Designing a minibinder against an archaeal GINS family protein

The target was the DNA replication complex GINS family protein from a Candidatus Bathyarchaeota archaeon.

Target sequence: MRMLFKRVFEMSDLELLNENIKFNLNQNLPQIEICGEKIGPFSQGATIELPRWVCDKLEEQGYGSKIEDIPSIVWISKLAWSESRSQAIMPLEPLFYAKLRRMIKTLKQRASQSSDPATHKDYEVVYMYSLDLITSRLQKIVKASLMAPGKLEAIPNTTDEEKFLFIILSKLVNSWSRAILEVE

Starting binder sequence: STLTIRIRLDDDTIKITVEDDGDTHRITITYNGKEYTFEIFEKDDERVRLFARLALAKVLGLID

Modelled complex:
């Protein structure tokens, strides 16, 4: 069960990697070919839009830097707090859980590569706030699956992963009720 | 338009292709050497993304 859910959620991770983001070059980039498409050449100082996975590689190779908001511990803590205080499901960014998984992965890698207790604490704190957020949202999604099974209108501001969960829960609830009442 | 997603599952590769022809979407999933095709009449990208996830779950045996 755990392994199979992970496979369905990997769709969002791949969608995030294929999302175009802005990249600022600190040196000239010669023409390159990506998936049969020719890109470039571009001059030092240009800002270009490329898939995140390409930008990740270019940054690793020293060609420049990604231009995007960097998630922080404050970011996840504010979301967890806001969610816990609301009866409504709060809005999240597109591809939120994929972004969160990337953040957690980065923090885990830093903690494994450093003896500094602060890096390990950062990972633990983000993980704890993430659980608080997920649990708060799960309570609202489960309630909606009982009260309005299958009706996506009942779960506004949910992610693709959460809509998937809601449909599965709704099917289970309906199947259980029908099985209890089935007389044939 | 066409979107192709490849997912690694241990030693297996899952390939998912979503093709859009305006009013319908065709989702093709290859798993364990078998090909599964799903067609939906849907314009809303949010609902197409949900259906693709449900189709994958069905191919993986998580749901009926």
């Amino acid at each position: 069960m755990r392994m199979l859910f992970k496979r369905v959620f990997e769709m969002s991770d791949l969608e995030l990697l294929n999302e175009n983001i802005k990249f600022n070059l600190n040196q000239n980039l010669p023409q390159i070919e990506i998936c049969g498409e020719k890109i470039g050449p571009f001059s030092q100082g240009a800002t270009i839009e490329l898939p995140r996975w390409v930008c990740d590689k270019l940054e690793e190779q020293g060609y420049g830097s990604k231009i995007e908001d960097i998630p922080s511990i404050v970011w996840i803590s504010k979301l967890a707090w806001s969610e816990s205080r609301s009866q409504a499901i709060m809005p999240l960014e597109p591809l939120f859980y994929a972004k969160l998984r990337r953040m957690i992965k980065t923090l885990k890698q830093r903690a494994s590569q450093s003896s500094d207790p602060a890096t390990h604490k950062d990972y633990e704190v983000v993980y704890m706030y993430s659980l608080d957020l997920i649990t708060s949202r799960l309570q609202k999604i489960v309630k909606a699956s009982l009260m309005a099974p299958g009706k996506l209108e009942a779960i506004p501001n949910t992610t693709d992963e959460e809509k998937f969960l809601f449909i599965i829960l709704s099917k289970l609830v309906n199947s259980w009720s029908r099985a209890i009442l089935e007389v044939e | 338009s066409t979107l192709t997603i490849r997912i690694r599952l241990d030693d297996d590769t899952i390939k998912i292709t979503v093709e859009d022809d305006g009013d319908t979407h065709r989702i093709t999933i290859t798993y364990n050497g078998k090909e599964y095709t799903f067609e939906i009449f849907e314009k809303d990208d949010e609902r197409v993304r949900l259906f693709a996830r449900l189709a994958l779950a069905k191919v993986l045996g998580l749901i009926d």

All structures and binding outcomes here are computer predictions, not measurements.

1. Arg49Asn with Leu54Asn, both in the binder's helix, was predicted to impair binding. Neither the starting design nor this mutant could be placed reliably on the target, so contacts could not explain the result. Chemically, the pair replaced a long cation and a hydrophobic side chain with short amides, which tend to favor helices less. The starting design remained the running best.

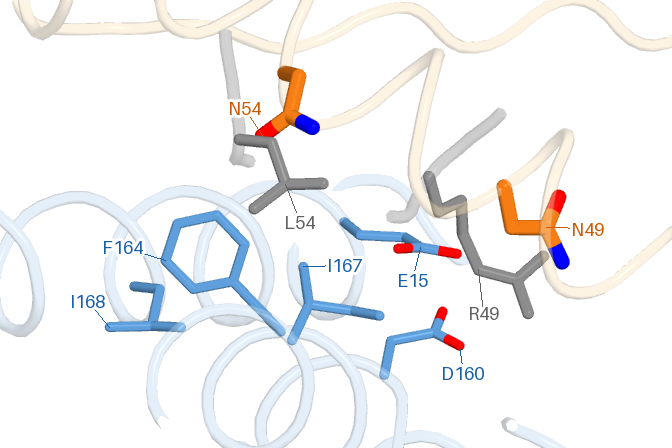
Arg49Asn and Leu54Asn with target Glu15, Asp160, Phe164, Ile167 and Ile168; in the close-ups, old side chains are gray, new ones orange and target residues blue. Here and below, any dashes link polar atoms that lie close in one sampled model; the text goes by what most predictions agree on, which may be fewer bonds.

2. After Leu50Phe and Leu56Met, also in the helix, predicted binding was reduced. Both positions stayed hydrophobic, one becoming bulkier and the other more flexible. The binder's placement was again uncertain, so neither mutation could be tied to a clash or a lost contact. Both were dropped.

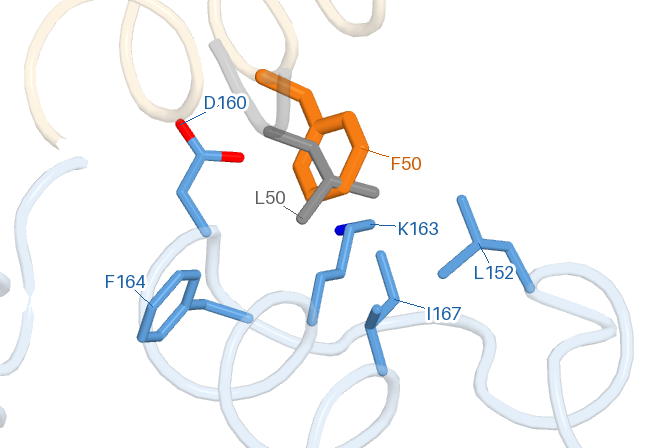
Leu50Phe with target Leu152, Asp160, Lys163, Phe164 and Ile167.

3. Leu9Ile, in a binder loop, together with Leu56Gly in the helix, was expected to weaken binding. There was still no dependable model of the complex. Glycine removes the side chain and tends to destabilize a helix, which was a plausible cost, but its effect was not separated from that of the loop mutation. Neither was kept.

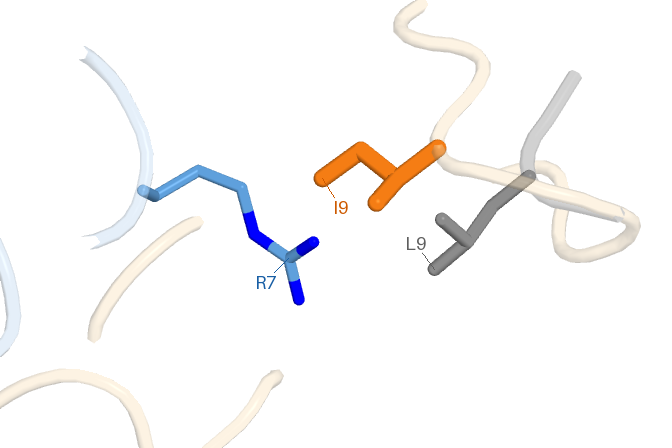
Leu9Ile with target Arg7, the old binder laid onto the new pose.

4. With Ile7Leu in the binder's first strand, the predicted hold on the target stayed about the same. The mutation moved a branch point without changing size or polarity, and how the binder docked remained unresolved. The starting design stayed the running best.

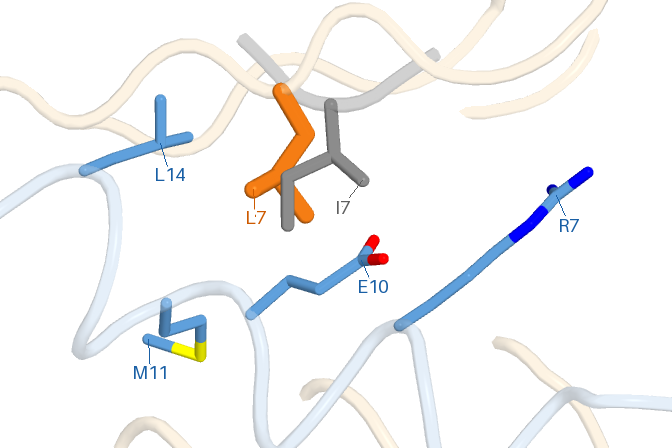
Ile7Leu with target Arg7, Glu10, Met11 and Leu14.

5. Leu9Asp with Leu62Phe, both in binder loops, was predicted to improve binding. For the first time, the binder took up a well-defined position. Its Asp9 lay against target Arg7 and formed a salt bridge, a pairing unavailable to leucine. Near the binder's C-terminus, Phe62 rested its ring on target Leu4. Charge pairing and hydrophobic packing could each have helped, and their shares were unknown. The double mutant became the running best.

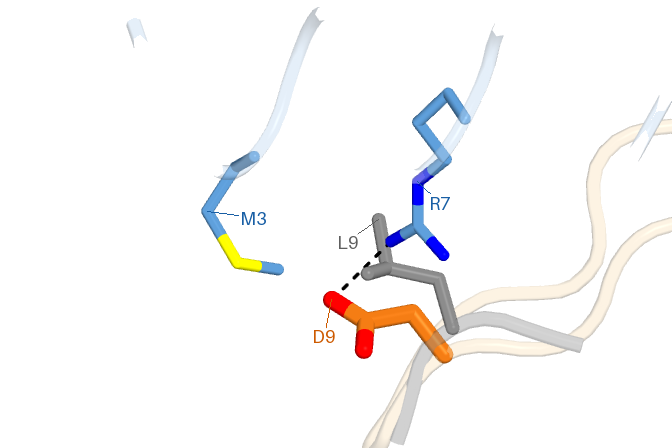
Leu9Asp with target Met3 and Arg7.

6. After Ile5Tyr, in the first strand, predicted binding improved. Isoleucine had packed against target Leu14 and Glu15. Tyrosine kept both contacts, reached target Met11 and added a hydrogen bond to Glu15. A broad ring with a polar tip seemed to suit this stretch of target helix, where hydrophobic residues lay beside an acid. Elsewhere, binder Arg53 gained a salt bridge to target Asp160, and binder Leu56 met target Val8. Tyr5 was carried forward.

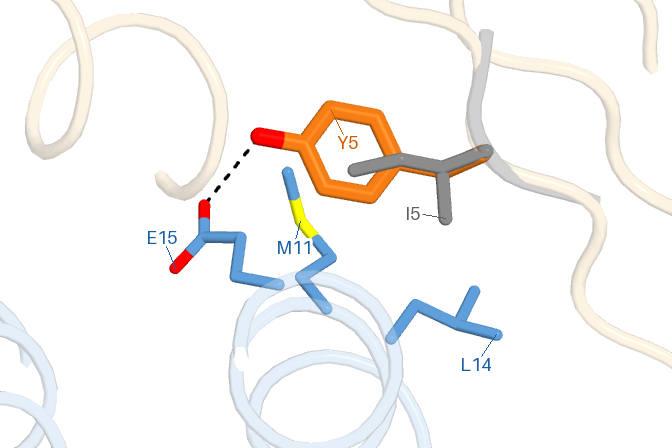
Ile5Tyr with target Met11, Leu14 and Glu15.

7. Ile7Leu combined with Arg8Lys, its neighbor in the strand, was expected to strengthen binding. Binder Ile7 had contacted only target Glu10, whereas Leu7 also packed against target Arg7 and Met11 and made a backbone hydrogen bond to Arg7. Binder Arg8 had grazed target Glu10, and Lys8 made a backbone hydrogen bond to it. Binder Phe62 also reached target Met1.

Closer seating of the strand apparently outweighed the loss of the Arg53 salt bridge to target Asp160 and of packing by binder Leu56 and Leu60 on target Val8 and Arg7, respectively. Ile7Leu alone had made little difference, but in a binder with no settled position, so this did not show which mutation mattered. Both joined the running best.

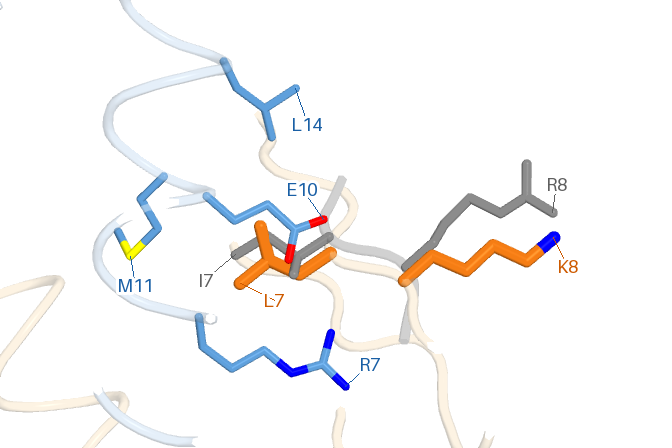
Ile7Leu and Arg8Lys with target Arg7, Glu10, Met11 and Leu14.

8. With Leu3Met, near the start of the first strand, the predicted hold on the target tightened. Leucine had made no consistent contact, while methionine packed against target Glu15. Its longer, unbranched side chain probably reached a surface that leucine could not, extending the interface along the target helix. Met3 was kept.

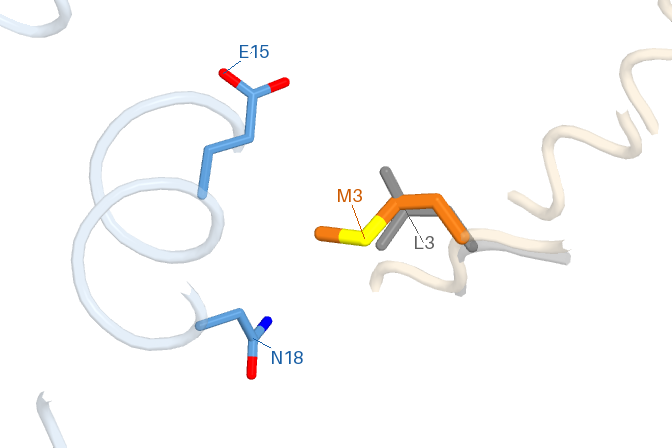
Leu3Met with target Glu15 and Asn18.

9. Tyr5Gln was predicted to impair binding severely. Tyrosine had covered target Met11, Leu14 and Glu15 and hydrogen-bonded to Glu15. Glutamine retained only the Leu14 contact, and binder Lys8 lost its backbone hydrogen bond to target Glu10. Although glutamine can donate hydrogen bonds, it made none to Glu15. Polarity alone was evidently no substitute for the ring's reach and packing surface. The running best kept Tyr5.

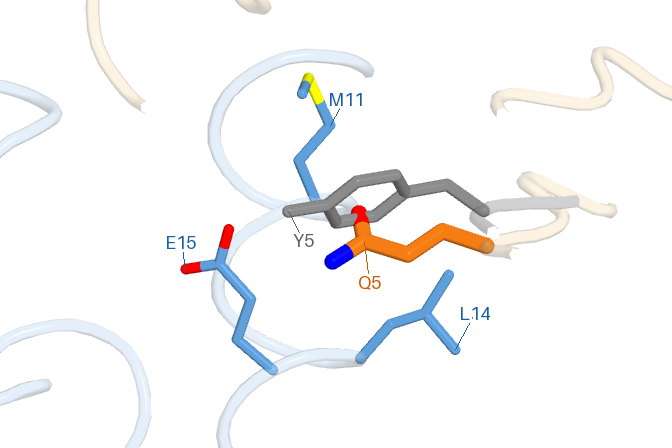
Tyr5Gln with target Met11, Leu14 and Glu15.

10. After Arg53Asn, in the binder's helix, predicted binding fell sharply. Arginine had packed against target Val8, Met11, Asp160 and Phe164, hydrogen-bonded to Ser12 and formed a salt bridge with Glu15. One side chain had thus linked two segments far apart in the target's sequence. With asparagine, the binder could no longer be positioned reliably, probably because a short, neutral amide supplied neither the span nor the charge. Arg53 was retained.

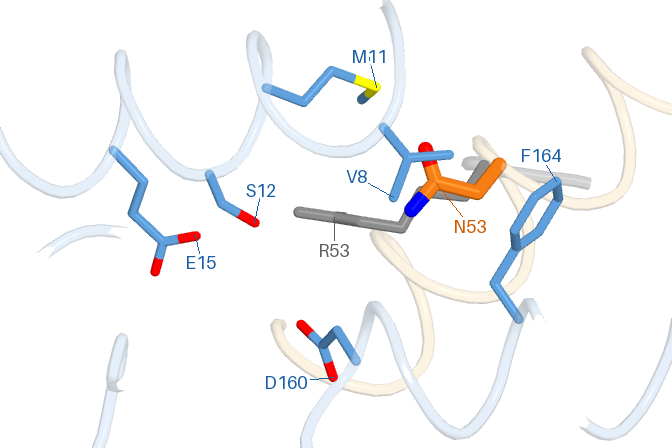
Arg53Asn with target Val8, Met11, Ser12, Glu15, Asp160 and Phe164.

11. Lys8Arg, which restored the strand's original residue, was expected to leave binding about unchanged. Both residues made backbone hydrogen bonds to target Arg7 and Glu10, and such bonds need not depend on the side chain. This suggested that Leu7 had been the more useful mutation in mutant 7. The running best kept Lys8.

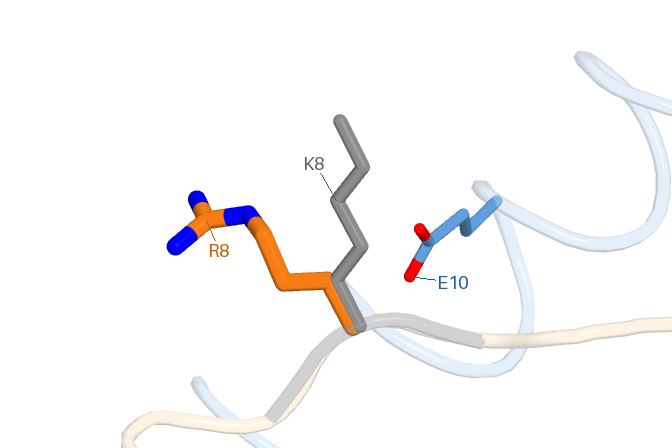
Lys8Arg with target Glu10.

12. With Arg6Ile, in the first strand, the predicted hold on the target tightened. The contacts did not explain why. Arginine had only brushed target Glu10 and Leu14, isoleucine only brushed Leu14, and binder Lys8 lost its backbone hydrogen bond to target Glu10. Beta-branched residues favor strands, so isoleucine may have steadied the binder's own fold. This mutant became the running best.

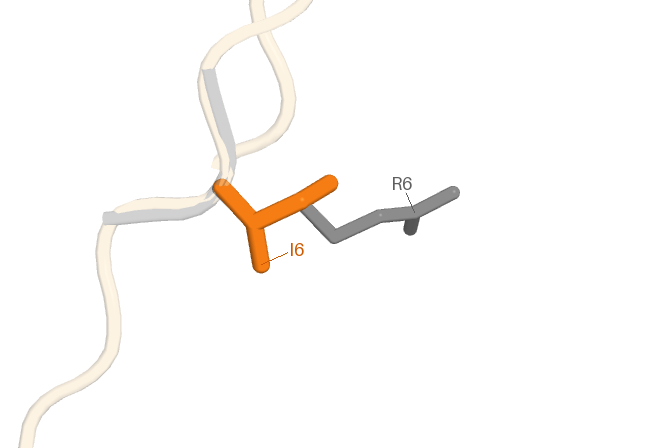
Arg6Ile, with no target residue close enough to be drawn.

13. Tyr5Phe in the strand, with Ala57Gly in the helix, was predicted to impair binding. Phenylalanine kept the packing on target Met11, Leu14 and Glu15 but, lacking a hydroxyl, lost the hydrogen bond to Glu15. Alanine had fitted against target Leu4 and Phe164, whereas glycine made only faint contact with Leu4. New packing by binder Leu56, Leu60 and Ile63, on target Val8, Arg7 and Phe164 respectively, did not compensate. The missing hydroxyl, the missing methyl or a more flexible helix could each have been responsible. Both mutations were dropped.

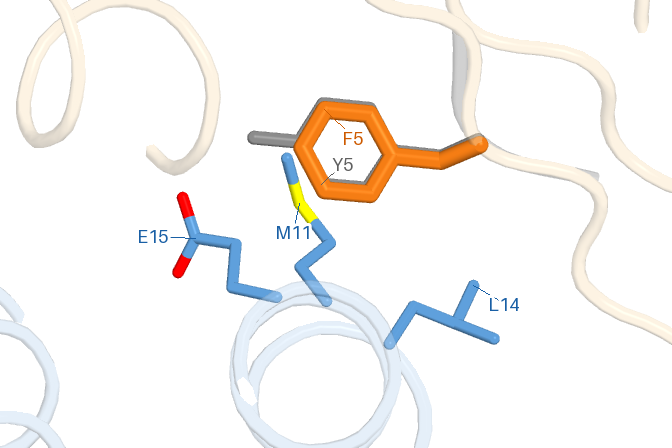
Tyr5Phe with target Met11, Leu14 and Glu15.

14. After Asn32Lys, in a binder loop, predicted binding was essentially unchanged. Neither residue made lasting contact with the target, so the added charge presumably found no partner there. Binder Leu7 lost its contact with target Met11 at no evident cost. The running best stayed as it was.

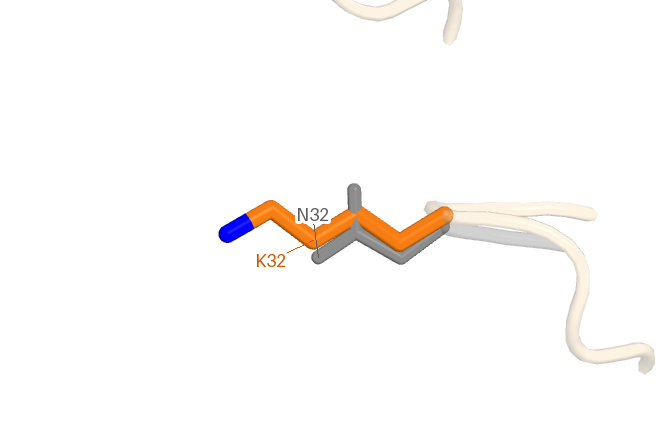
Asn32Lys, with no target residue close enough to be drawn.

15. Asp10Gly in a loop, with Ile27Val in the binder's third strand, was expected to leave binding much as it was. Neither position engaged the target consistently before or after, which probably explained the tolerance. Binder Ile63 picked up target Ile168, while binder Leu7 lost target Met11. Neither mutation was carried forward.

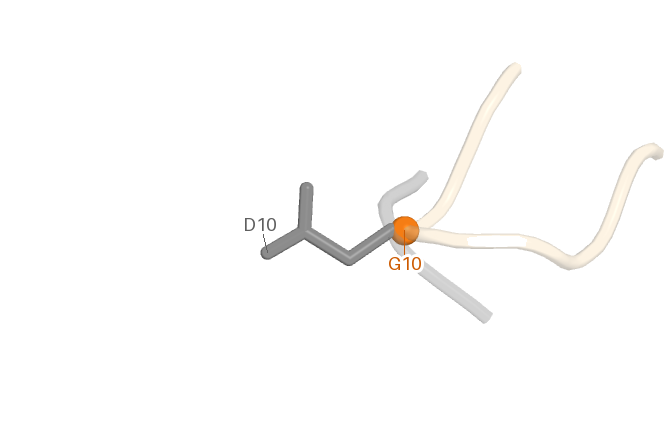
Asp10Gly, with no target residue close enough to be drawn.

The overall best was mutant 12, carrying Leu3Met, Ile5Tyr, Arg6Ile, Ile7Leu, Arg8Lys, Leu9Asp and Leu62Phe. It was predicted to bind far better than the starting design, with a confidently modelled interface.

Final binder sequence: STMTYILKDDDDTIKITVEDDGDTHRITITYNGKEYTFEIFEKDDERVRLFARLALAKVLGFID

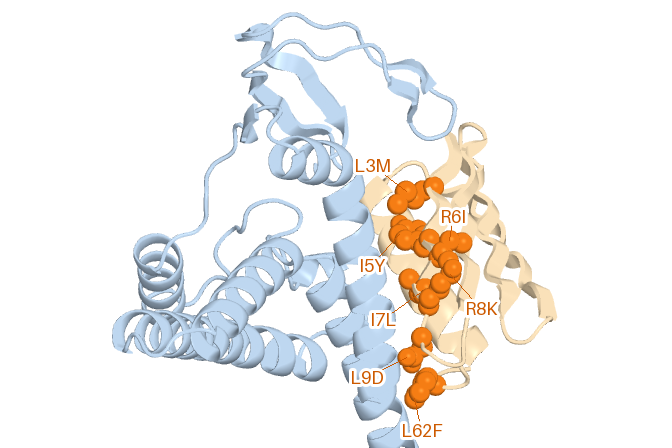
The whole final complex, with the target pale blue, the binder pale orange and the side chains that differ from the start as orange spheres.

The predictions favored a binder that covered both the target's N-terminal helix and its helical surface around Phe164. The strongest evidence concerned two binder positions. Position 53 favored a long cation, with arginine spanning both surfaces and pairing with target Glu15. Position 5 favored tyrosine, whose ring covered target Met11 and Leu14 while its hydroxyl could bond to Glu15.

Around these, the favored binder had a flexible Met3 reaching target Glu15, a strand-forming Ile6, and a hydrophobic Leu7 against target Arg7, Glu10 and Met11. Position 8 accepted lysine or arginine. An acidic Asp9 for target Arg7 and an aromatic Phe62 for target Met1 and Leu4 were supported as a pair.

Other contacts appeared in the final model without being tested singly. Binder Leu50 and Leu54 covered target Phe164 and Ile167, and the small binder Ala57 fitted against target Leu4 and Phe164. Binder Glu46 and Arg49 formed salt bridges with target Lys163 and Asp160, respectively.

The predictions argued most strongly against glutamine at binder position 5 and asparagine at 53. Mutants that put glycine or asparagine elsewhere in the helix also fared worse, though always alongside a second mutation, and the mutations at 10, 27 and 32 offered no gain. Overall, the predictions favored an intact binder helix and strand, with hydrophobic side chains on the target's nonpolar patches and complementary charges beside them.